A histidine on a helix of the target, a winged helix-turn-helix transcriptional regulator from Actinomycetes, stood out at this site: a tyrosine of the starting antibody Fv lay against it, and a serine hydrogen-bonded to it through the backbone. Structures and outcomes alike were computed rather than measured, so every effect on binding should be read as a prediction.

Target sequence: MNDENPQLAPYAAVSLIFSALSNPARSAIVHRLTESPCYVGELVEHLELSQPLVSQHLKVLRQANLVQAVRHGRQSRYQLMDEHVTHLFLDALHHTHEHAAQDREEELHDDDSVES

Starting Fv: VH: DVQLQESGPSLVKPSQTLSLTCSVTGDPISVNQWSWIRKFPGNRLEYMGFVDNNGNTYYNPSLKSRISITRDTSKNQYYLDLNSVTTEDTATYYCANLLNGYWGQGTLVTVSA VL: DIVLTQSPATLSVTPGNSVSLSCRASQSVSIYLHWYQQKSHESPRLLIKYASTLESGIPSRFSGSGSGTDFTLSINSVETEDFGMYFCQQSKDYPRTFGGGTKLEIK

Structure prediction before any mutation:
């Protein structure tokens, strides 16, 4: 990506946030963390993924400033960086639920082979 | 387990500064957002402000010229200073972490001559 | 400031019956509405966050619903320990604001 365009440079950081959230597993981690802080083991159990994979997803989220870790002895407990992250994610999730309901009510029965 | 406890005077004279301390155990105050809320006689609750994980503050505009919230991460404490109090500042003062639903027990502060 | 209006101000109920408490916002708060219980001489206790998410350790007889401006806290089969004050609180905007409360008392 050529970042010499001054019109685009202000959007690099926010673009990284959305890139980090473009993965369903990372979205699920963020959703769970809106409820409470979690240890890695709790996320492993919740997502039914391997611990190395969950840890890698947490690294991506941390590098995007979406989550932070707090040390508790040898374990780290993860939480969302701030309330802006909570609102960003829950707004997006709520938006998808509203449009899914509208789409079902407005679903066309006509043949979509023409328009699809 | 996270616990919050308010401490400070229970009686303050008008025009003085009300100063309270919140002592936090269980989590470091360098993480998350820590607030002050007060409850007036008659059960009205007012959000006063916060200090966050970066030391940034927010103050309710209704109080902005009189309120200061500070912290000492080495003592795991954060503080409320409310200047130029009047009898209308009589309330029970709570420290809280609203995101996680943690509240102190509250301390009644009476402002009286 | 976003005003939260709770109704009724007082609700008298016989234990075992179900009740619903209302919170109406002066403008949309989306799902950023939370419910607290406060008994005499105690600090507030979080029951429901984000309109409908039950806090850990809260009995399942409590539930929340709504979005936007109209929200409901429901208590199925009220128990004697449930009497006290209930407050809604919004986290959509600053300053955070609270409703005036509903007192749940024994009939």
């Amino acid at each position: 990506m050529n970042d010499e365009n001054p019109q685009l440079a202000p959007y690099a950081a926010v673009s990284l946030i959305f890139s980090a959230l473009s993965n369903p597993a990372r979205s699920a981690i963020v959703h769970r963390l809106t409820e409470s802080p979690c240890y890695v083991g709790e996320l492993v159990e919740h997502l039914e993924l391997s611990q190395p994979l969950v840890s890698q997803h947490l690294k991506v989220l941390r590098q995007a400033n979406l989550v932070q870790a707090v040390r508790h002895g040898r374990q780290s407990r993860y939480q969302l960086m701030d309330e802006h992250v909570t609102h960003l994610f829950l707004d997006a999730l709520h938006h998808t639920h509203e449009h899914a309901a509208q789409d079902r009510e407005e679903e066309l029965h006509d043949d979509d082979s023409v328009e699809s | 387990d996270v616990q919050l406890q308010e401490s400070g005077p229970s009686l303050v004279k008008p025009s003085q500064t009300l100063s309270l301390t919140c002592s936090v155990t269980g989590d470091p105050i360098s993480v998350n957002q820590w607030s002050w809320i007060r409850k007036f006689p008659g059960n009205r609750l007012e959000y006063m402000g916060f200090v966050d994980n970066n030391g940034n503050t927010y103050y309710n505009p209704s109080l902005k010229s009189r309120i200061s919230i500070t912290r000492d991460t080495s003592k795991n404490q954060y503080y409320l200073d409310l200047n130029s109090v009047t009898t209308e500042d009589t309330a029970t003062y709570y420290c809280a972490n609203l995101l996680n639903g943690y509240w102190g027990q509250g301390t009644l502060v009476t402002v009286s001559a | 400031d976003i005003v939260l209006t709770q109704s009724p101000a007082t609700l008298s109920v016989t234990p075992g019956n179900s009740v619903s408490l209302s919170c109406r916002a002066s403008q949309s708060v989306s799902i950023y509405l939370h419910w607290y219980q406060q008994k005499s001489h105690e600090s507030p206790r979080l029951l429901i966050k984000y309109a409908s998410t039950l806090e850990s350790g809260i009995p399942s007889r409590f539930s929340g619903s709504g979005s936007g401006t109209d929200f409901t806290l429901s208590i199925n089969s009220v128990e004697t320990e449930d009497f006290g004050m209930y407050f809604c609180q919004q986290s959509k905007d600053y300053p955070r604001t609270f409703g005036g409360g509903t007192k749940l008392e024994i009939k």

Numbering runs sequentially along each chain and follows no antibody scheme. Antibody residues are marked VH or VL, and the rest belong to the target.

That histidine, His87, shared a helix with Glu83, Thr86, Leu90, Asp91 and His94. VL covered this surface and also reached Glu35 on another helix, while VH met Val70 and Arg77 on the target's strands. Each round tested a mutation against the current lead, initially the starting Fv.

Round 1 made VH Asn53Ser in CDR-H2, where the asparagine only grazed the target's Met81. Predicted binding was essentially unchanged, and the mutation was not kept. Serine found no lasting contact, so shortening a side chain that contributed little apparently cost little.

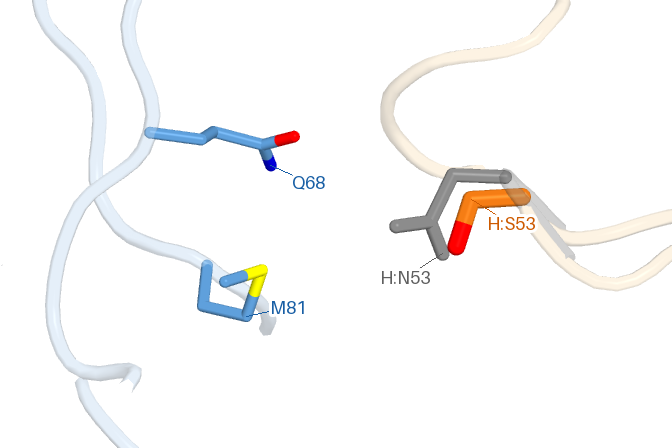
VH Asn53Ser near target Gln68 and Met81, with the old side chain in gray, the new one in orange and target residues in blue. Dashes in these pictures mark polar contacts in a single prediction; the text goes by what most predictions agree on, which may be fewer bonds.

Round 2 tried VL Arg96Tyr in CDR-L3, replacing an arginine that formed a salt bridge with the target's Glu83. Predicted binding was reduced. The variant could not be placed reliably on the target, so its contacts were unknown. Tyrosine can donate a hydrogen bond, but it probably could not replace a positive charge facing a carboxylate.

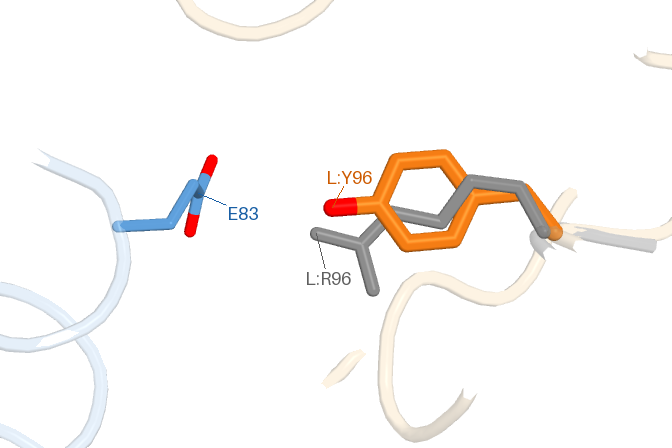
VL Arg96Tyr beside target Glu83.

In round 3, VH Pro28Lys changed a CDR-H1 proline that rested on the target's Val70. The variant had weaker predicted binding and no dependable pose. Proline offers a compact nonpolar surface and stiffens its loop, and a flexible, charged lysine may have given up both advantages.

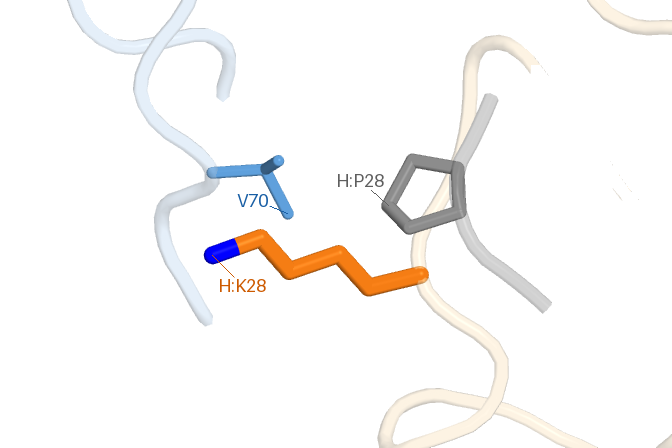
VH Pro28Lys beside target Val70.

VL Tyr50Leu, in round 4, replaced a CDR-L2 ring lying against the target's Thr86 and Leu90. Predicted binding weakened, and the modeled arrangement was uncertain. Leucine is also hydrophobic, but its shorter, branched shape probably could not cover the helix as the flat ring had.

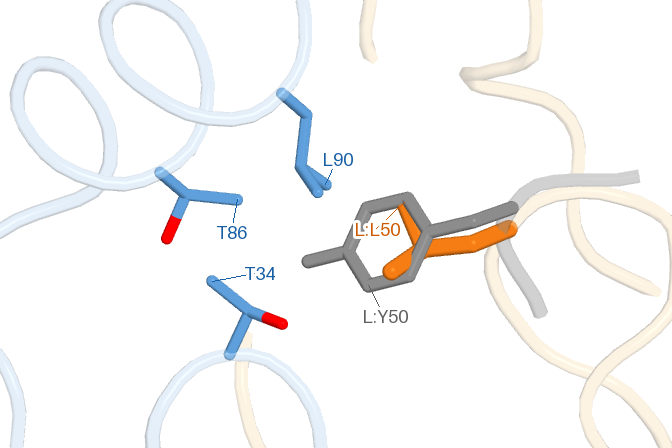
VL Tyr50Leu with target Thr34, Thr86 and Leu90.

Round 5 returned to the arginine paired with the target's Glu83, this time with VL Arg96Asn. Predicted binding was reduced, with no trustworthy pose to inspect. Asparagine is polar but short and neutral, so it likely lacked both the reach and the charge for this partner.

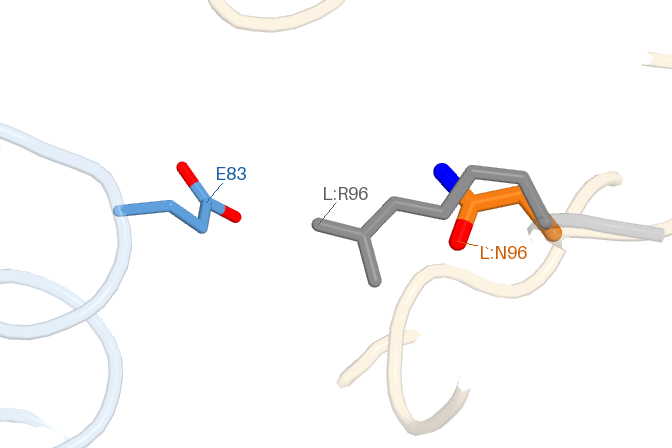
VL Arg96Asn beside target Glu83.

Round 6 put VL Arg96Pro at the same salt bridge to Glu83. The outcome was weaker predicted binding and an unsettled pose. Proline might have distorted CDR-L3, but the simplest reading covers tyrosine, asparagine and proline together: each removed the charge that complemented the glutamate.

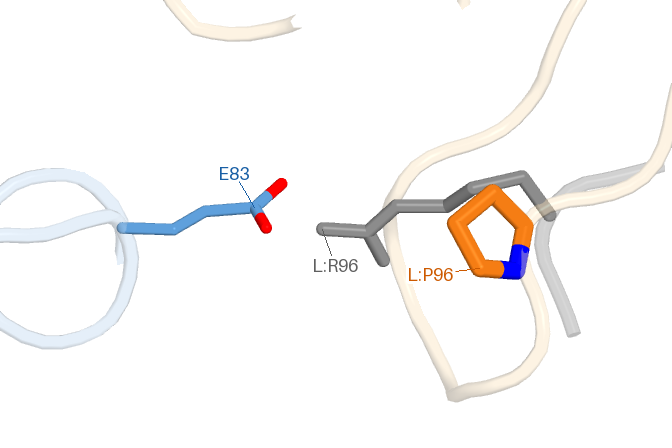
VL Arg96Pro beside target Glu83.

In round 7, VH Asn32Pro altered a CDR-H1 residue that only brushed the target's Gln79. Predicted binding was reduced, and the variant had no reliable placement. So faint a contact hardly explains the loss. Proline restricts the backbone and removes its amide hydrogen, which may have disturbed the loop's shape.

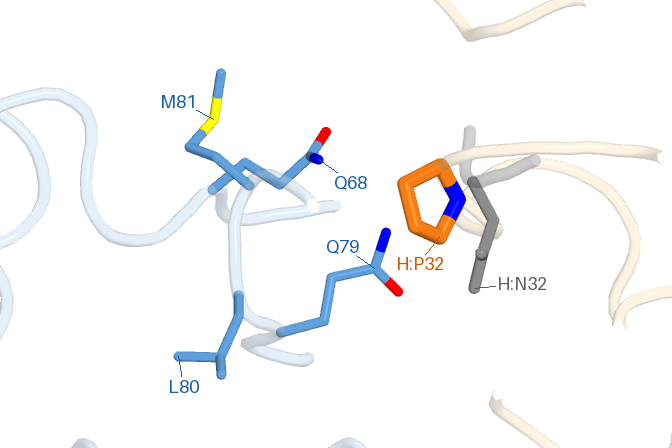
VH Asn32Pro near target Gln68, Gln79, Leu80 and Met81.

Round 8 made VL Tyr32Thr in CDR-L1. The tyrosine lay against the target's His87, Leu90 and Asp91, hydrogen-bonding to the backbone of His87 and Asp91 and to the Asp91 side chain. Predicted binding was far weaker. No convincing pose emerged, but threonine, although it keeps a hydroxyl, was presumably too short to reproduce this combination of packing and hydrogen bonding.

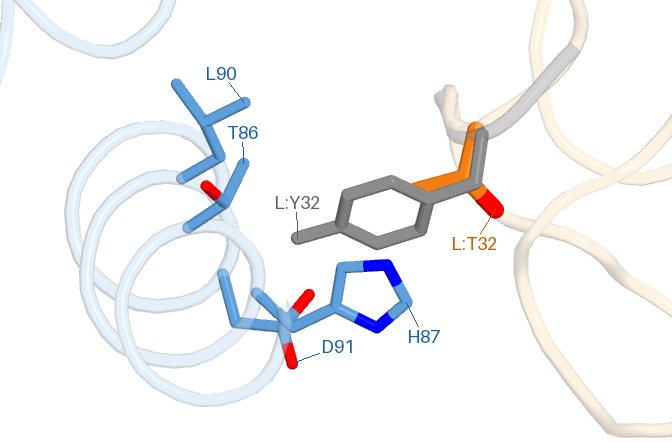
VL Tyr32Thr laid onto the earlier design's pose, with target Thr86, His87, Leu90 and Asp91.

VH Asn100Asp, in round 9, changed a CDR-H3 residue in marginal contact with the target's Pro37. Predicted binding was reduced, and the pose was uncertain. The two side chains are nearly the same size, which points to the new negative charge, probably a poor match for a nonpolar proline with the acidic Glu35 nearby.

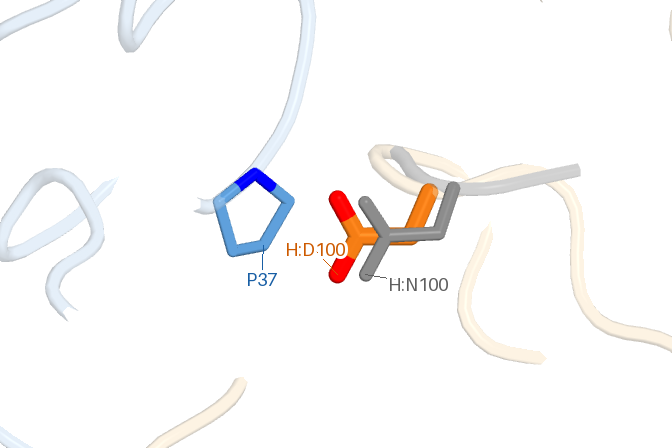
VH Asn100Asp beside target Pro37.

Round 10 tested VL Lys49His in the framework, just before CDR-L2. The lysine ran along the target's Glu35 and hydrogen-bonded to its backbone. Predicted binding was weaker, with no dependable model of the new contacts. A rigid, polar ring may have fitted poorly where an aliphatic chain had lain. After this round the starting Fv was still the current lead.

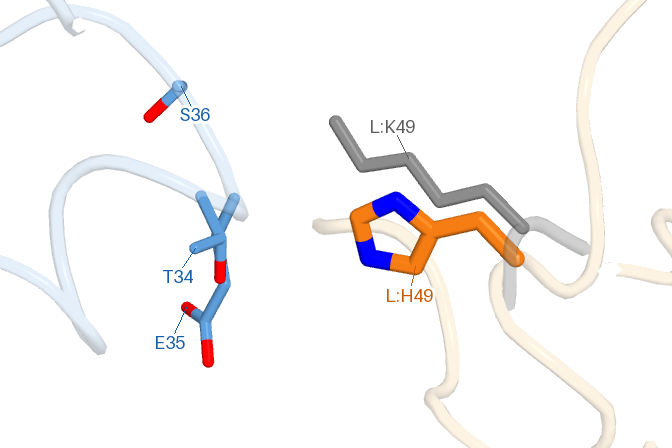
VL Lys49His with target Thr34, Glu35 and Ser36.

In round 11, VH Leu99Met replaced a CDR-H3 leucine that had no consistent contact with the target. Predicted binding improved, and the variant became the current lead. Methionine settled against the target's Leu80, Asp82 and Glu83, and VH Asn32 gained a hydrogen bond to Gln79. The longer, unbranched side chain probably reached a surface that leucine could not, adding packing without adding charge.

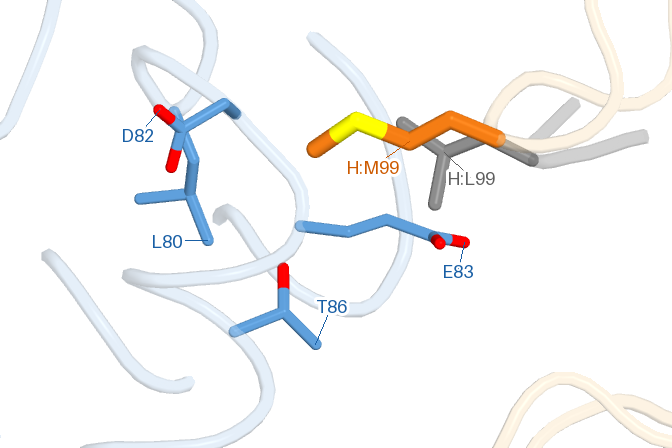
VH Leu99Met with target Leu80, Asp82, Glu83 and Thr86.

Round 12 introduced VH Asn100Tyr next door. In the current lead, this asparagine rested on the target's Pro37 and hydrogen-bonded to Gln79. Predicted binding was stronger, so the mutation was carried forward alongside VH Leu99Met. Tyrosine gave up the hydrogen bond but lay across Ser36 and Pro37. Aromatic rings stack well on proline, and the broader contact likely outweighed the lost polar one.

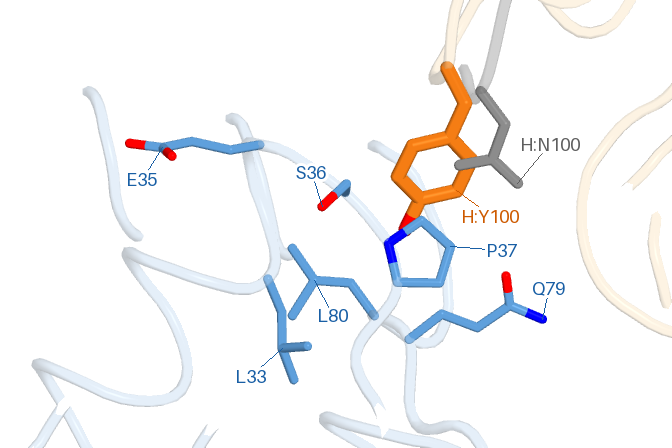
VH Asn100Tyr with target Leu33, Glu35, Ser36, Pro37, Gln79 and Leu80.

Round 13 made VH Gly26Ile in CDR-H1, where the glycine's backbone hydrogen-bonded to the target's His72. Predicted binding stayed about the same, and glycine was retained. Isoleucine leaned on His72, but the hydrogen bond was gone, so one modest interaction seems to have been traded for another.

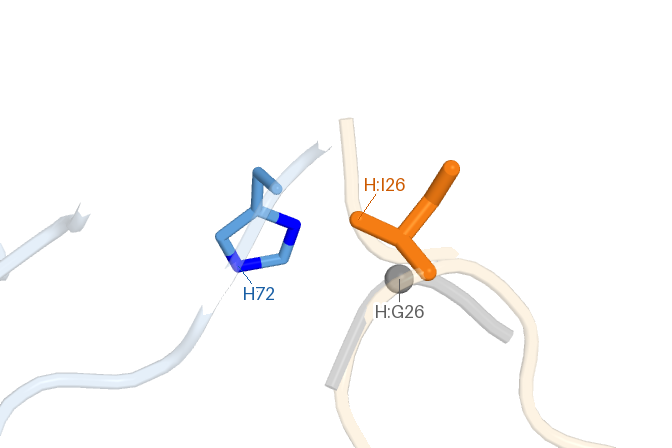
VH Gly26Ile beside target His72.

In round 14, VH Asn53Arg revisited the CDR-H2 asparagine that skimmed the target's Met81. Predicted binding was improved, and this variant took over as the current lead. Arginine lay along Met81, hydrogen-bonded to its backbone and formed a salt bridge with Asp82. Its length probably let it engage a loop that asparagine and serine had left largely unused, with the aliphatic stem supplying packing and the charged tip the polar contacts.

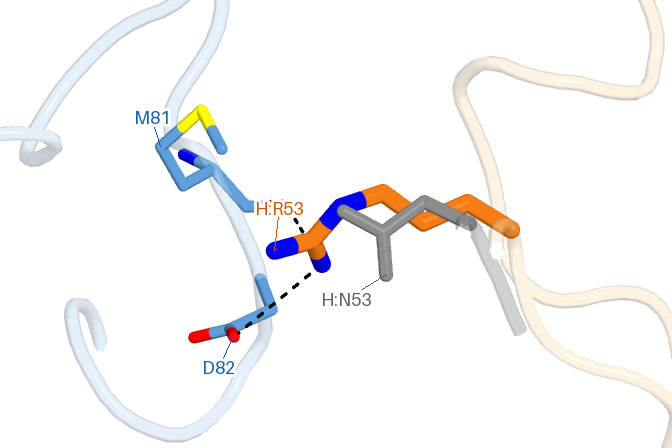
VH Asn53Arg with target Met81 and Asp82.

Round 15 tried VL Lys49Ile, replacing the framework lysine that lay against the target's Glu35 and bonded to its backbone. Predicted binding was about unchanged, and the mutation was not adopted. Isoleucine kept the packing without the hydrogen bond. Elsewhere, VH Arg53 exchanged its Asp82 salt bridge for a hydrogen bond to Gln68, while VH Tyr100 gained contact with Glu35 and a hydrogen bond to the Leu33 backbone. Taken with the histidine result, this suggested that aliphatic packing mattered more than charge at VL position 49, although the other shifts may have compensated.

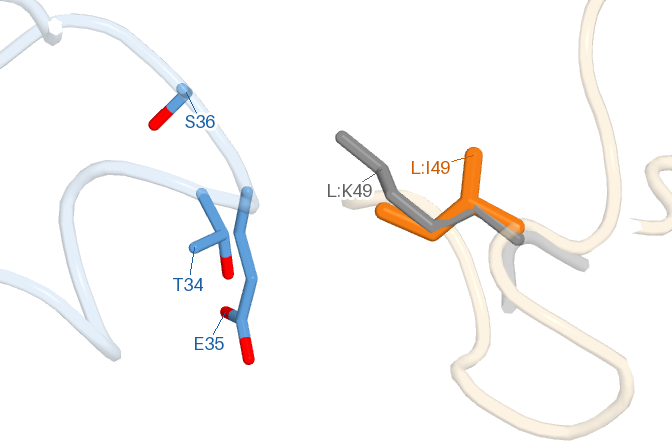
VL Lys49Ile with target Thr34, Glu35 and Ser36.

VH Tyr100Gly, in round 16, removed the ring covering the target's Ser36 and Pro37. Predicted binding was greatly reduced. Glycine held no stable contact, and VH Arg53 lost its salt bridge to Asp82. The size of the drop supported a major role for the ring's packing, though glycine may also have loosened CDR-H3.

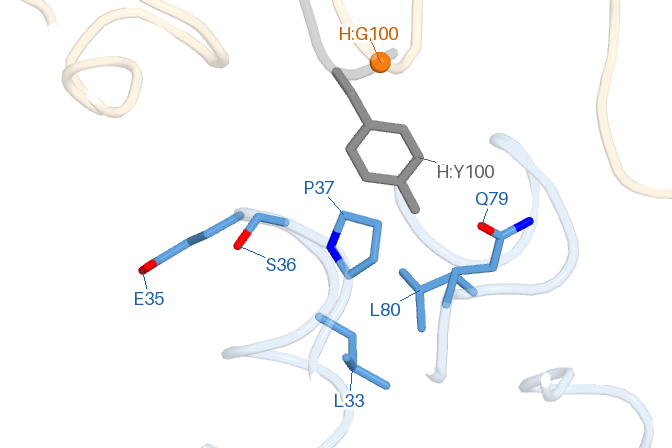
VH Tyr100Gly with target Leu33, Glu35, Ser36, Pro37, Gln79 and Leu80.

Round 17 replaced the same ring on Ser36 and Pro37 through VH Tyr100Arg. Predicted binding was weaker, though the loss was smaller than with glycine. Arginine still touched Pro37 but not Ser36, and VH Arg53 again switched from Asp82 to Gln68. A long side chain apparently recovered part of the packing, but a broad, uncharged ring suited this spot best of the residues tried.

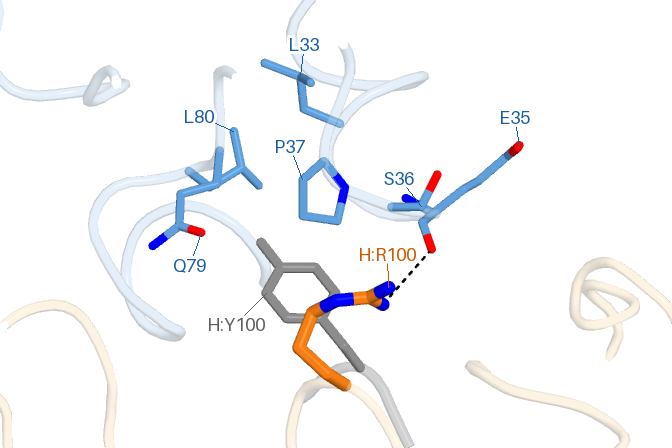
VH Tyr100Arg with target Leu33, Glu35, Ser36, Pro37, Gln79 and Leu80.

In round 18, VL Glu55Gln neutralized a CDR-L2 glutamate at the fringe of the target's Glu35. Predicted binding showed no real change, and the current lead stood. Glutamine remained just as peripheral. VL Lys49 gained a hydrogen bond to the Thr34 backbone and VL Tyr50 gained contact with Thr34, while VH Arg53 lost its Asp82 salt bridge. Any repulsion between the two glutamates was probably small, or its relief was offset by these shifts.

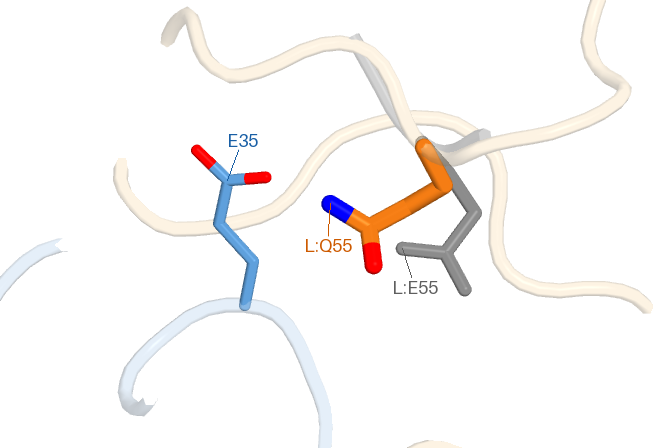
VL Glu55Gln near target Glu35.

The best design overall was the lead from round 14, carrying VH Asn53Arg + Leu99Met + Asn100Tyr with VL unaltered. Its predicted binding was far stronger than that of the starting Fv, although the modeled interface was only moderately certain.

Final Fv: VH: DVQLQESGPSLVKPSQTLSLTCSVTGDPISVNQWSWIRKFPGNRLEYMGFVDRNGNTYYNPSLKSRISITRDTSKNQYYLDLNSVTTEDTATYYCANLMYGYWGQGTLVTVSA VL: DIVLTQSPATLSVTPGNSVSLSCRASQSVSIYLHWYQQKSHESPRLLIKYASTLESGIPSRFSGSGSGTDFTLSINSVETEDFGMYFCQQSKDYPRTFGGGTKLEIK

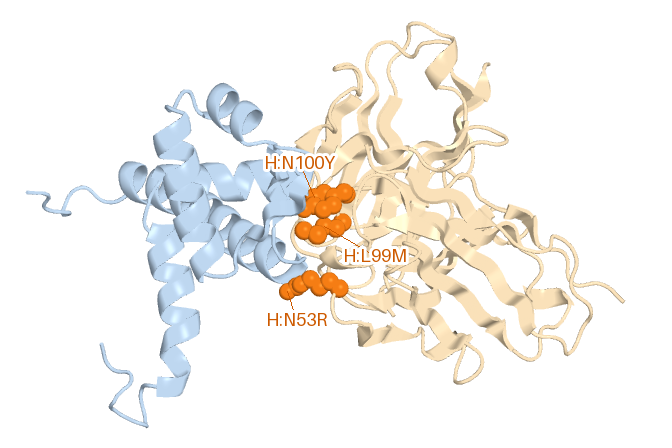
The whole final complex, with the target in pale blue, the Fv in pale orange and the side chains that differ from the start as orange spheres.

For this target, the predictions favored preserving the VL contacts along the His87 helix. That meant tyrosine at VL 32 to pack and hydrogen-bond around His87 and Asp91, an aromatic ring at VL 50 over Thr86 and Leu90, and a long, positive side chain at VL 96 opposite Glu83. Beside Glu35, VL 49 accepted lysine or isoleucine. The final model also placed VL Ile31 on Leu90 and His94, VL Ser91 at His87, VH Val31 on the strands and VH Asp27 opposite Arg77, though no mutation tested these.

The predicted gains came from giving lightly engaged VH positions more reach: a flexible hydrophobic chain at VH 99 against Leu80, Asp82 and Glu83, an aromatic ring at VH 100 over Ser36 and Pro37, and arginine at VH 53 along Met81. That arginine's salt bridge to Asp82 disappeared in some variants with unchanged predicted binding, so its contact with Met81 may matter as much as its charge.

The predictions disfavored shrinking the interface tyrosines, removing the charge at VL 96, and placing aspartate, arginine or glycine at VH 100. They also argued against histidine at VL 49, lysine in place of VH Pro28, and proline in place of VH Asn32, whose hydrogen bond to Gln79 was part of the final interface.